# A nanobody against a bacterial DUF4411 protein

A phenylalanine sits among isoleucines on the helical face of the target, a bacterial DUF4411 family protein, with arginines and acidic side chains nearby. The binder is a 119-residue nanobody directed at this face. Nothing here is measured in an experiment: both the structures and the effects on binding are computational predictions.

Target sequence: MDLREGPSTRIDLEEDVDVDLLRRVIEEGYARDLTDQEIEIIGRDPFLISHALKSPDQRCVVTAEISKPSKQRANRKVPDVCNDFGIRPMDSF

Starting nanobody: QVQLVESGGGLVQAGGSLRLSCAASGSIPPTNIMGWYRQAPGKQRELVAAILGGVYSYYADSVKGRFTISRDNAKNTVYLQMNSLKPGDTAVYYCNLSGSDGGDYESYWGQGTQVTVSS

In silico complex, binder last:
């Protein structure tokens, strides 16, 4: 379950998807050869992360996921992917 | 390396429907994003809809609820079902495939198909 919220302000998701940023998040954050099954496991996480990547210094991703740096491919956790891109992950608590 | 062929454009009255198709061939990256863009005269090209693999889709607000993107992975073909068409949907529609082709990010474009919605 993905949560979208800055430190004090939620990010409005009415912005257009930047397909180049979305592709970059998928390929550099997860893998370059994901199967459809792996894409199903990842869910819409790459869409949220790509919006944060438009302004990584000003945007953060709020998630309930716990960092697990040893996970690979579709099993990577949102905080770990965010860190790869210099995006601050924040917990929902 | 990737060739995209669009079809299905044409002239339709407002309120009508069209179905666009885009067949991809060549060295298709295993992970890719296919989508539809449109460009009206004097305007910049804008993203209409995109689909990640065959699974998750995105729609611009202006078409949400009226357009549906889908993909047949076996045929490497993406479709855009356009319902409740409005004159403002008049544009050249371009198919796009975005993916890596051996380490470099690449974007491939079709030649476009004209959609004209008469009032």
């Amino acid at each position: 379950m993905d949560l979208r919220e800055g430190p004090s302000t939620r990010i409005d998701l009415e912005e257009d998807v930047d397909v180049d940023l979305l592709r970059r998040v998928i390929e550099e954050g997860y893998a370059r050869d994901l199967t459809d099954q792996e894409i199903e496991i990842i869910g819409r996480d790459p869409f949220l992360i790509s919006h944060a990547l438009k302004s990584p210094d000003q945007r953060c991703v709020v998630t309930a996921e716990i960092s697990k740096p040893s996970k690979q491919r579709a099993n990577r956790k949102v905080p770990d992917v965010c860190n790869d891109f210099g995006i601050r992950p924040m917990d929902s608590f | 390396q990737v060739q995209l062929v669009e079809s299905g454009g044409g002239l339709v009255q407002a309120g009508g429907s069209l179905r666009l198709s885009c067949a991809a061939s060549g060295s298709i990256p295993p992970t890719n994003i296919m989508g539809w863009y449109r460009q009206a005269p004097g305007k910049q090209r804008e993203l209409v809809a995109a689909i990640l693999g065959g699974v998750y889709s995105y729609y611009a607000d202006s078409v949400k609820g009226r357009f549906t993107i889908s993909r047949d992975n076996a045929k490497n073909t993406v479709y855009l079902q356009m319902n409740s068409l409005k004159p403002g949907d008049t544009a050249v529609y371009y198919c796009n495939l975005s993916g890596s082709d051996g380490g470099d990010y690449e974007s491939y474009w079709g030649q476009g198909t004209q959609v004209t919605v008469s009032s």

Residues are numbered sequentially along each chain, not by an antibody convention. At the start, the nanobody's CDR1 lies against target V19, L22 and R23 and the loop from R32 to L34. CDR2 covers target I26, I39, R44 and F47, while CDR3 reaches target R23, E27 and R32. Each mutant is built on the working design, the best so far, and compared with it.

## 1. L52→W + S98→N

In terms of predicted binding, L52→W + S98→N is an improvement over the starting design. In CDR2, L52 touches target I26, I39 and F47; tryptophan keeps these and extends to I42 and P46, as a broad ring can on a hydrophobic patch. In CDR3, N98 keeps serine's hydrogen bond to target R23, adds one to D20 and rests against V19. Either change could explain the gain, and both enter the working design.

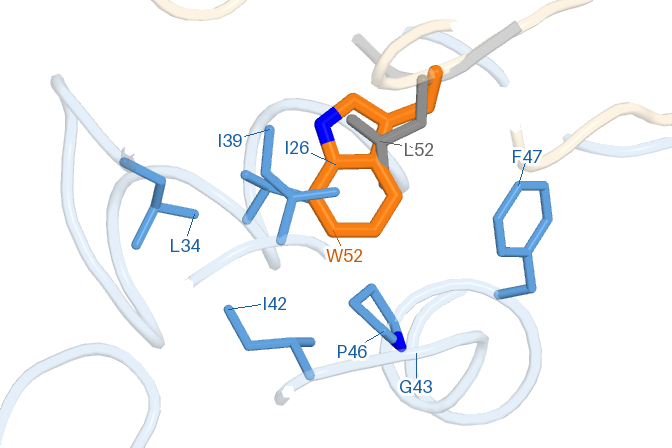
L52→W beside target I26, I39, I42, P46 and F47, with the old side chain gray, the new one orange and the target's residues blue. In every panel, a dashed line is a polar contact in that particular model; only those that persist from model to model count as bonds in the text.

## 2. S100→R + G103→I

Here is the computed call for S100→R + G103→I: binding is down. In CDR3, S100 hydrogen bonds to target R32, whereas arginine sets its own positive charge against that residue, a likely source of repulsion. G103 only grazes the same target arginine, and isoleucine finds no lasting partner. Neither change is kept.

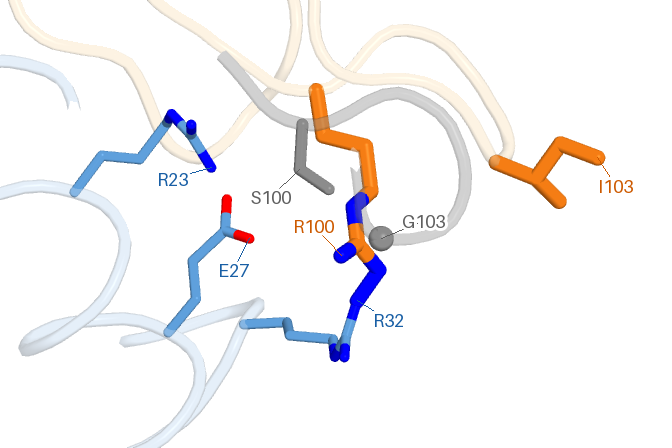
S100→R + G103→I near target R23, E27 and R32.

## 3. I33→E + Y56→F

If you make I33→E + Y56→F in this binder, predicted binding falls sharply. The mutant cannot be placed reliably on the target, so only the old contacts offer clues. I33 in CDR1 nestles against target V19, L22 and R23, a fit that glutamate probably cannot reproduce. Y56 in CDR2 lies along target I39, G43, R44 and F47 and hydrogen bonds to the E40 backbone; phenylalanine keeps the ring but lacks the hydroxyl. The pair is dropped.

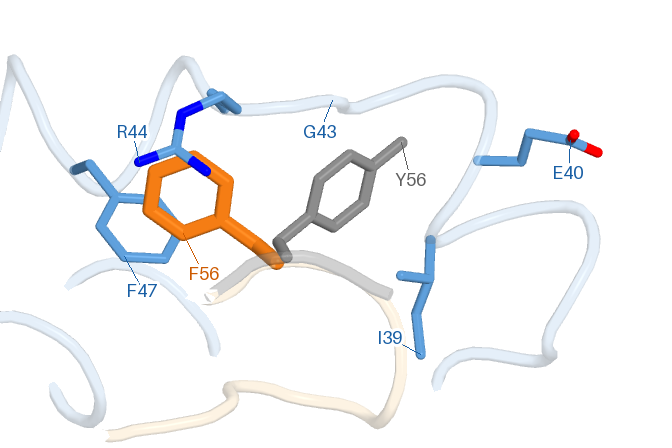
Y56→F laid onto the working design's pose, with target I39, E40, G43, R44 and F47.

## 4. I33→D + S100→T

The modelled binding call for I33→D + S100→T is a large loss. Again there is no trustworthy pose. Threonine retains the hydroxyl with which S100 meets target R32, while aspartate removes I33's hydrophobic fit against target V19 and L22. Position 33 is the likelier cause, though it is not tested alone, and the working design stands.

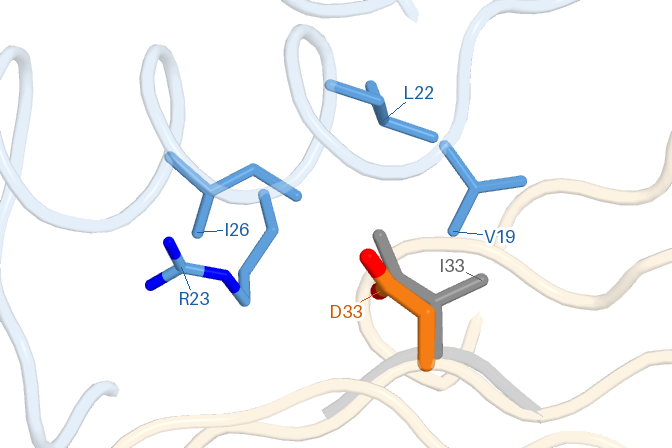
I33→D laid onto the working design's pose, with target V19, L22, R23 and I26.

## 5. P30→S + S107→N

Bearing P30→S + S107→N, the binder is predicted to bind the target more strongly. P30 in CDR1 leans on target D33, but serine merely brushes R32. CDR3 position 107 stays clear of the target before and after, and binder S100 loses its hydrogen bond to target R32. These contacts do not explain the gain. Both changes are carried forward.

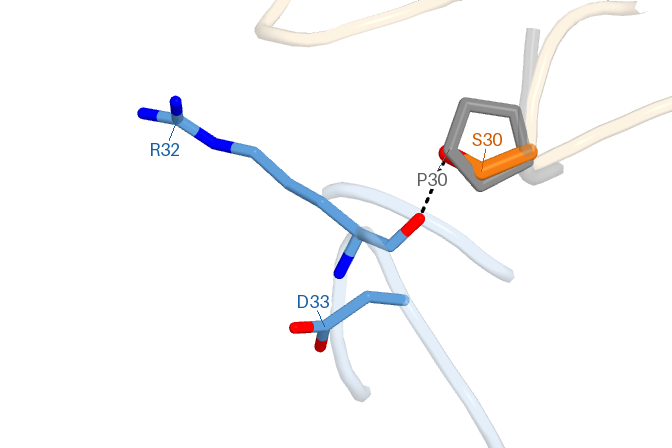
P30→S near target R32 and D33.

## 6. V55→R + Y105→P

The V55→R + Y105→P mutant's affinity is estimated to be higher than that of the working design. V55 in CDR2 has no persistent partner by now, while arginine reaches target E40 and forms a salt bridge. Neighboring binder Y56 now lies against that glutamate and hydrogen bonds to its side chain.

In CDR3, proline keeps Y105's contact with target R23, and the binder's G102 backbone gains a hydrogen bond to target E27. Charge pairing and a stiffer loop may both contribute. The mutant becomes the working design.

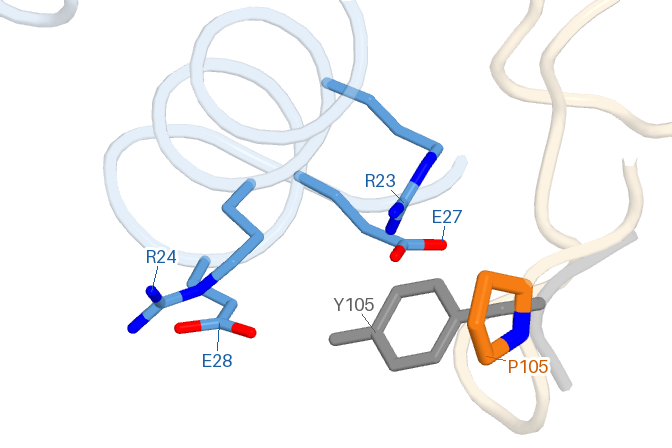
Y105→P near target R23, R24, E27 and E28.

## 7. R55→I + S57→H

For predicted binding, R55→I + S57→H is a step backward. Isoleucine cannot make R55's salt bridge and hardly reaches target E40, and binder Y56's hydrogen bond shifts back to the E40 backbone. H57 preserves serine's bond to target R44, which uses the binder's main chain. The missing charge pair is the simplest explanation, and neither change stays.

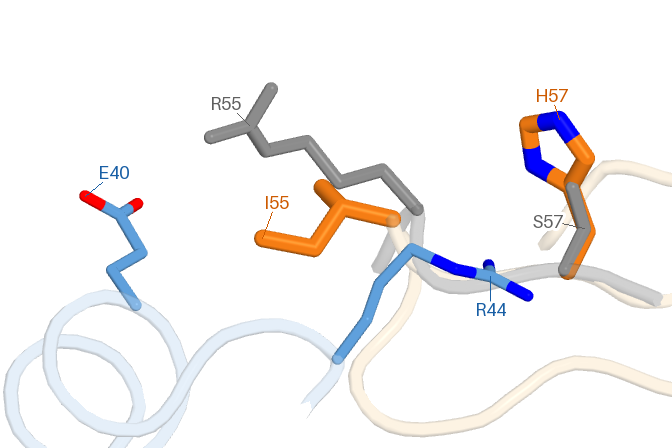
R55→I + S57→H beside target E40 and R44.

## 8. Y56→L + D101→N

The computed call for Y56→L + D101→N is that binding is about flat. Leucine holds on to target G43 and F47 but gives up tyrosine's contacts with I39, E40 and R44. In CDR3, D101 only skims target E27, and asparagine drifts clear.

Binder T31 gains a hydrogen bond to target E27 as binder G102 loses its own, and binder I33 picks up target I26. These shifts may compensate, or a hydrophobic contact near target F47 may be most of what position 56 needs. The working design is unchanged.

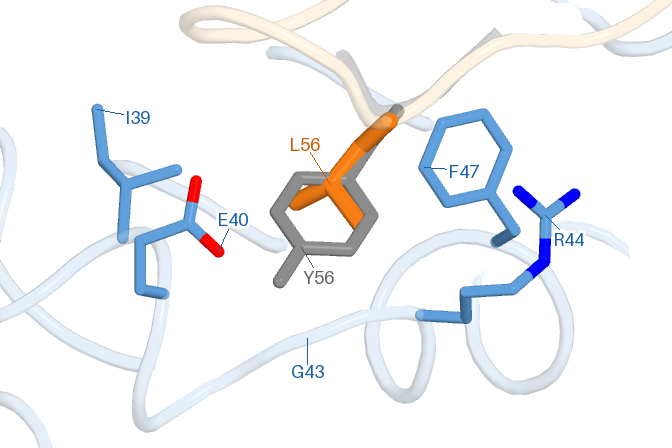
Y56→L beside target I39, E40, G43, R44 and F47.

## 9. R55→V + N98→S

With R55→V + N98→S, modelled binding goes down. Both changes restore starting residues. Valine loses the salt bridge to target E40, while serine still bonds to target R23 but lets go of V19 and D20. New hydrogen bonds from binder S100 to target R23 and binder N107 to target D20 apparently do not make up the difference. R55 and N98 remain, though their separate shares are unknown.

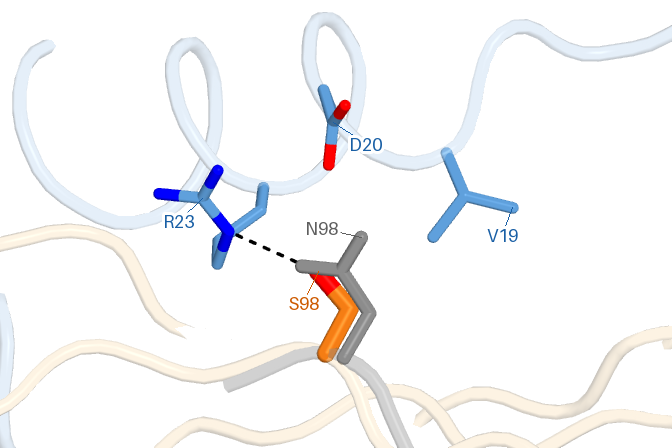
N98→S beside target V19, D20 and R23.

## 10. W52→L + Y58→R

The predicted binding call for W52→L + Y58→R is a heavy loss. Leucine retreats from target I42 and P46. Y58 in CDR2 lies against target D16 and V17 and hydrogen bonds to D16; arginine keeps V17 and touches F47, but abandons D16 and brings its charge close to target R44. Thinner hydrophobic cover and repulsion plausibly add up, despite a new salt bridge from binder K64 to target E14. Both changes are discarded.

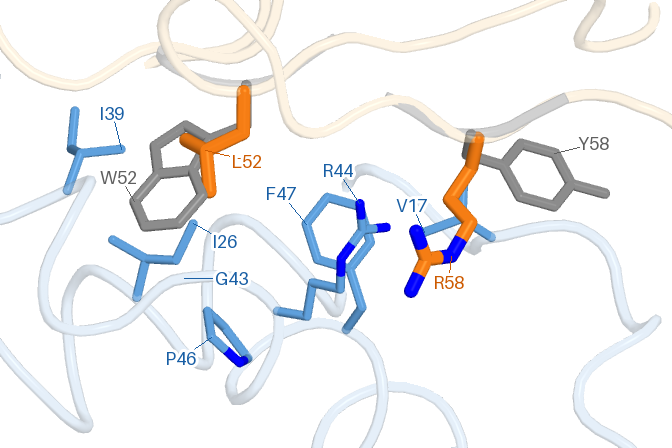
W52→L + Y58→R with target V17, I26, I39, R44, P46 and F47.

## 11. S57→Y + D101→H

Carrying S57→Y + D101→H, the binder is expected to bind with roughly unchanged strength. Tyrosine keeps the main-chain bond from position 57 to target R44 and adds nothing with its ring. Histidine loses D101's faint contact with target E27. CDR1 trades a bond to the target R32 backbone for contacts with I26, L34 and D36. Both changed positions seem tolerant, but neither change is adopted.

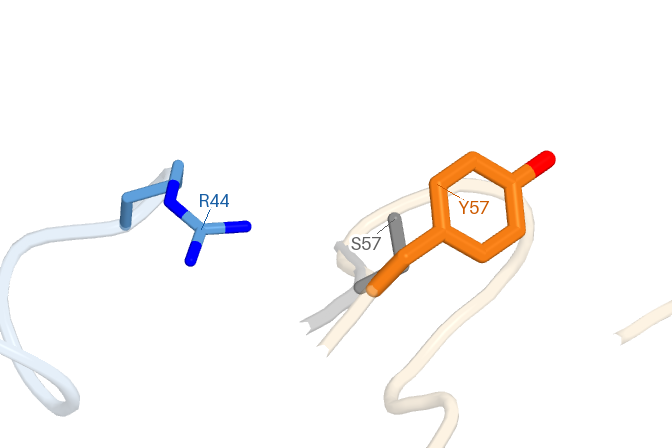
S57→Y beside target R44.

## 12. I33→V + S100→F

The I33→V + S100→F mutant's affinity is estimated to be far lower than that of the working design. No dependable pose emerges. Valine is hydrophobic but shorter than I33, and may fit target V19 and L22 less well. Phenylalanine removes the hydroxyl of S100, which now bonds to target E27, and adds bulk at a polar edge. Either could be responsible, so the pair is set aside.

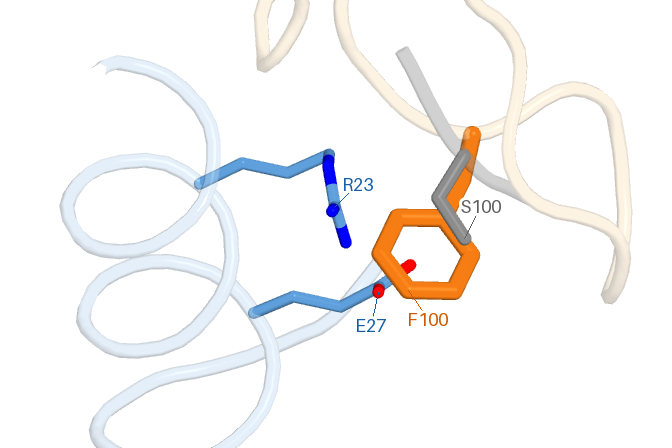
S100→F laid onto the working design's pose, with target R23 and E27.

## 13. S57→D + Y58→R

S57→D + Y58→R is a step down in computed binding. Aspartate keeps the main-chain bond to target R44 and adds a salt bridge to it. R58 bonds to the backbone of target L13 and E15, but again loses D16 and sits near R44. The loss is smaller than in mutant 10, perhaps because W52 is retained or because D57 offsets the repulsion. The working design stays.

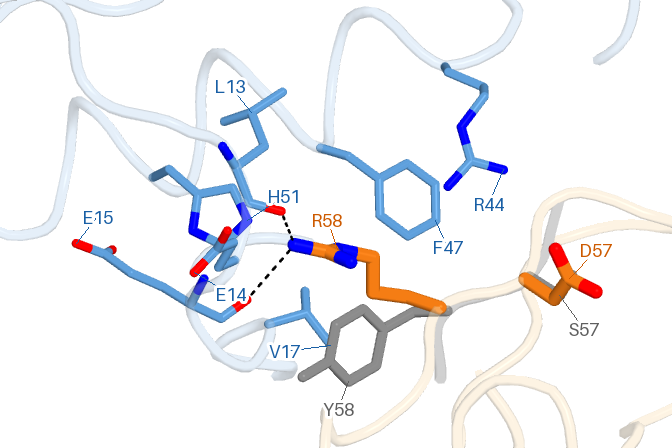
S57→D + Y58→R with target L13, E15, V17, R44 and F47.

## 14. I33→Q + Y58→E

For I33→Q + Y58→E, the prediction is that binding is steeply down. The complex is too uncertain to read new contacts. Glutamine is neutral but lacks isoleucine's branched hydrophobic shape, and glutamate replaces Y58's ring with a negative charge where target D16 was the partner. Both are plausible liabilities, and neither is kept.

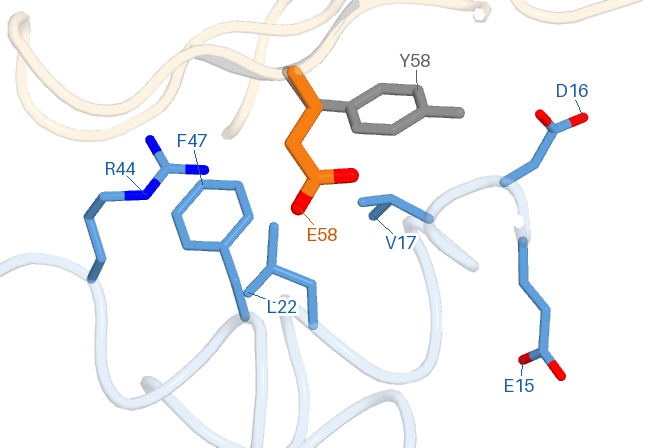
Y58→E laid onto the working design's pose, with target E15, D16, V17, R44 and F47.

## 15. Y56→R + G102→E

If you make Y56→R + G102→E, expected binding goes down. R56 forms a salt bridge with target E40 and still touches G43 and F47, but loses I39 and R44. In CDR3, E102 gives up glycine's backbone bond to target E27 and only brushes R32.

Mutant 8 sheds similar contacts with no clear penalty, so those losses alone are a weak explanation. Placing arginine next to binder R55, or glutamate near target E27, may be the cost. The changes are not retained.

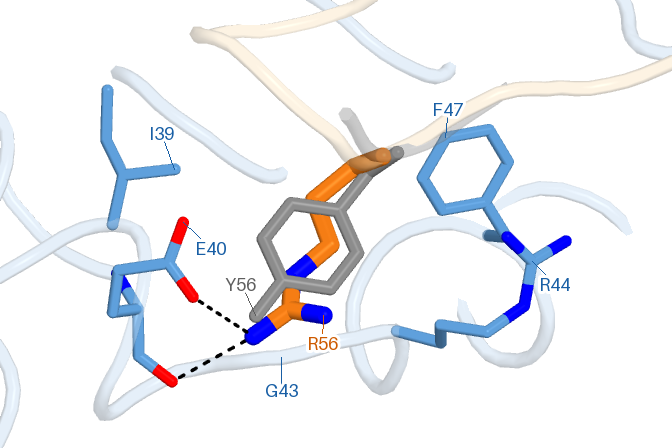
Y56→R beside target I39, E40, G43, R44 and F47.

## 16. T31→W + S57→D

The computed binding call for T31→W + S57→D is a large loss. In CDR1, tryptophan keeps threonine's contact with target E27 and its bond to the R32 backbone, and spreads onto R23, I26, R32 and D33. D57 again forms a salt bridge with target R44. The richer contacts do not account for the result. The large ring may crowd the site, but D57 also appears in an earlier loss and cannot be cleared. Neither change is carried forward.

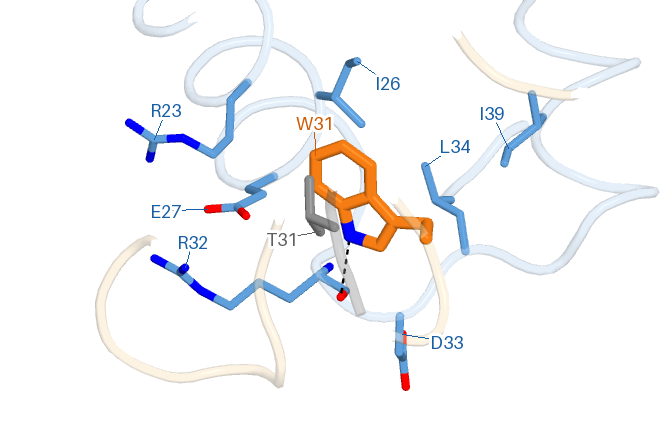
T31→W with target R23, I26, E27, R32 and D33.

## The final design

The best design overall is mutant 6, which carries P30→S + L52→W + V55→R + S98→N + Y105→P + S107→N. It is predicted to bind far better than the starting nanobody, with a confidently modelled interface.

Final nanobody: QVQLVESGGGLVQAGGSLRLSCAASGSIPSTNIMGWYRQAPGKQRELVAAIWGGRYSYYADSVKGRFTISRDNAKNTVYLQMNSLKPGDTAVYYCNLNGSDGGDPENYWGQGTQVTVSS

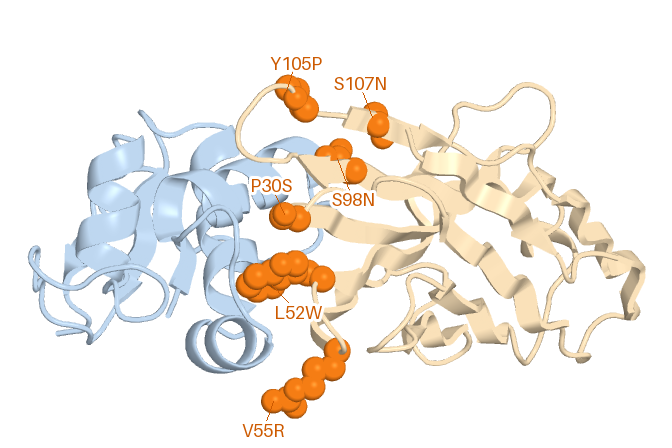
The final complex, with the target pale blue, the binder pale orange and the side chains that differ from the start as orange spheres.

## What this target wants

Because the changes come in pairs, each preference is an inference. The predictions favor a hydrophobic center: a large aromatic at binder position 52 over target I26, I39, I42, P46 and F47, and isoleucine at 33 against target V19, L22 and R23. Every mutant that replaces I33 fares far worse, even with valine. Binder Y56 extends the cover toward target G43 and F47, although leucine appears tolerable there.

Around this center, the predictions favor binder R55 paired with target E40, N98 bonded to target D20 and R23, and Y58 against target D16 and V17. Small side chains at binder 31, 100 and 102 seem to suit the edge near target E27 and R32, and proline at 105 keeps the contact with target R23. Binder position 57 works through its main chain and, like 101, shows some latitude.

The predictions argue against arginine at binder 58 or 100, close to the target's own arginines, and against bulk at 31. An extra salt bridge is no guarantee either: those from binder 56 and 57 appear only in mutants with weaker predicted binding.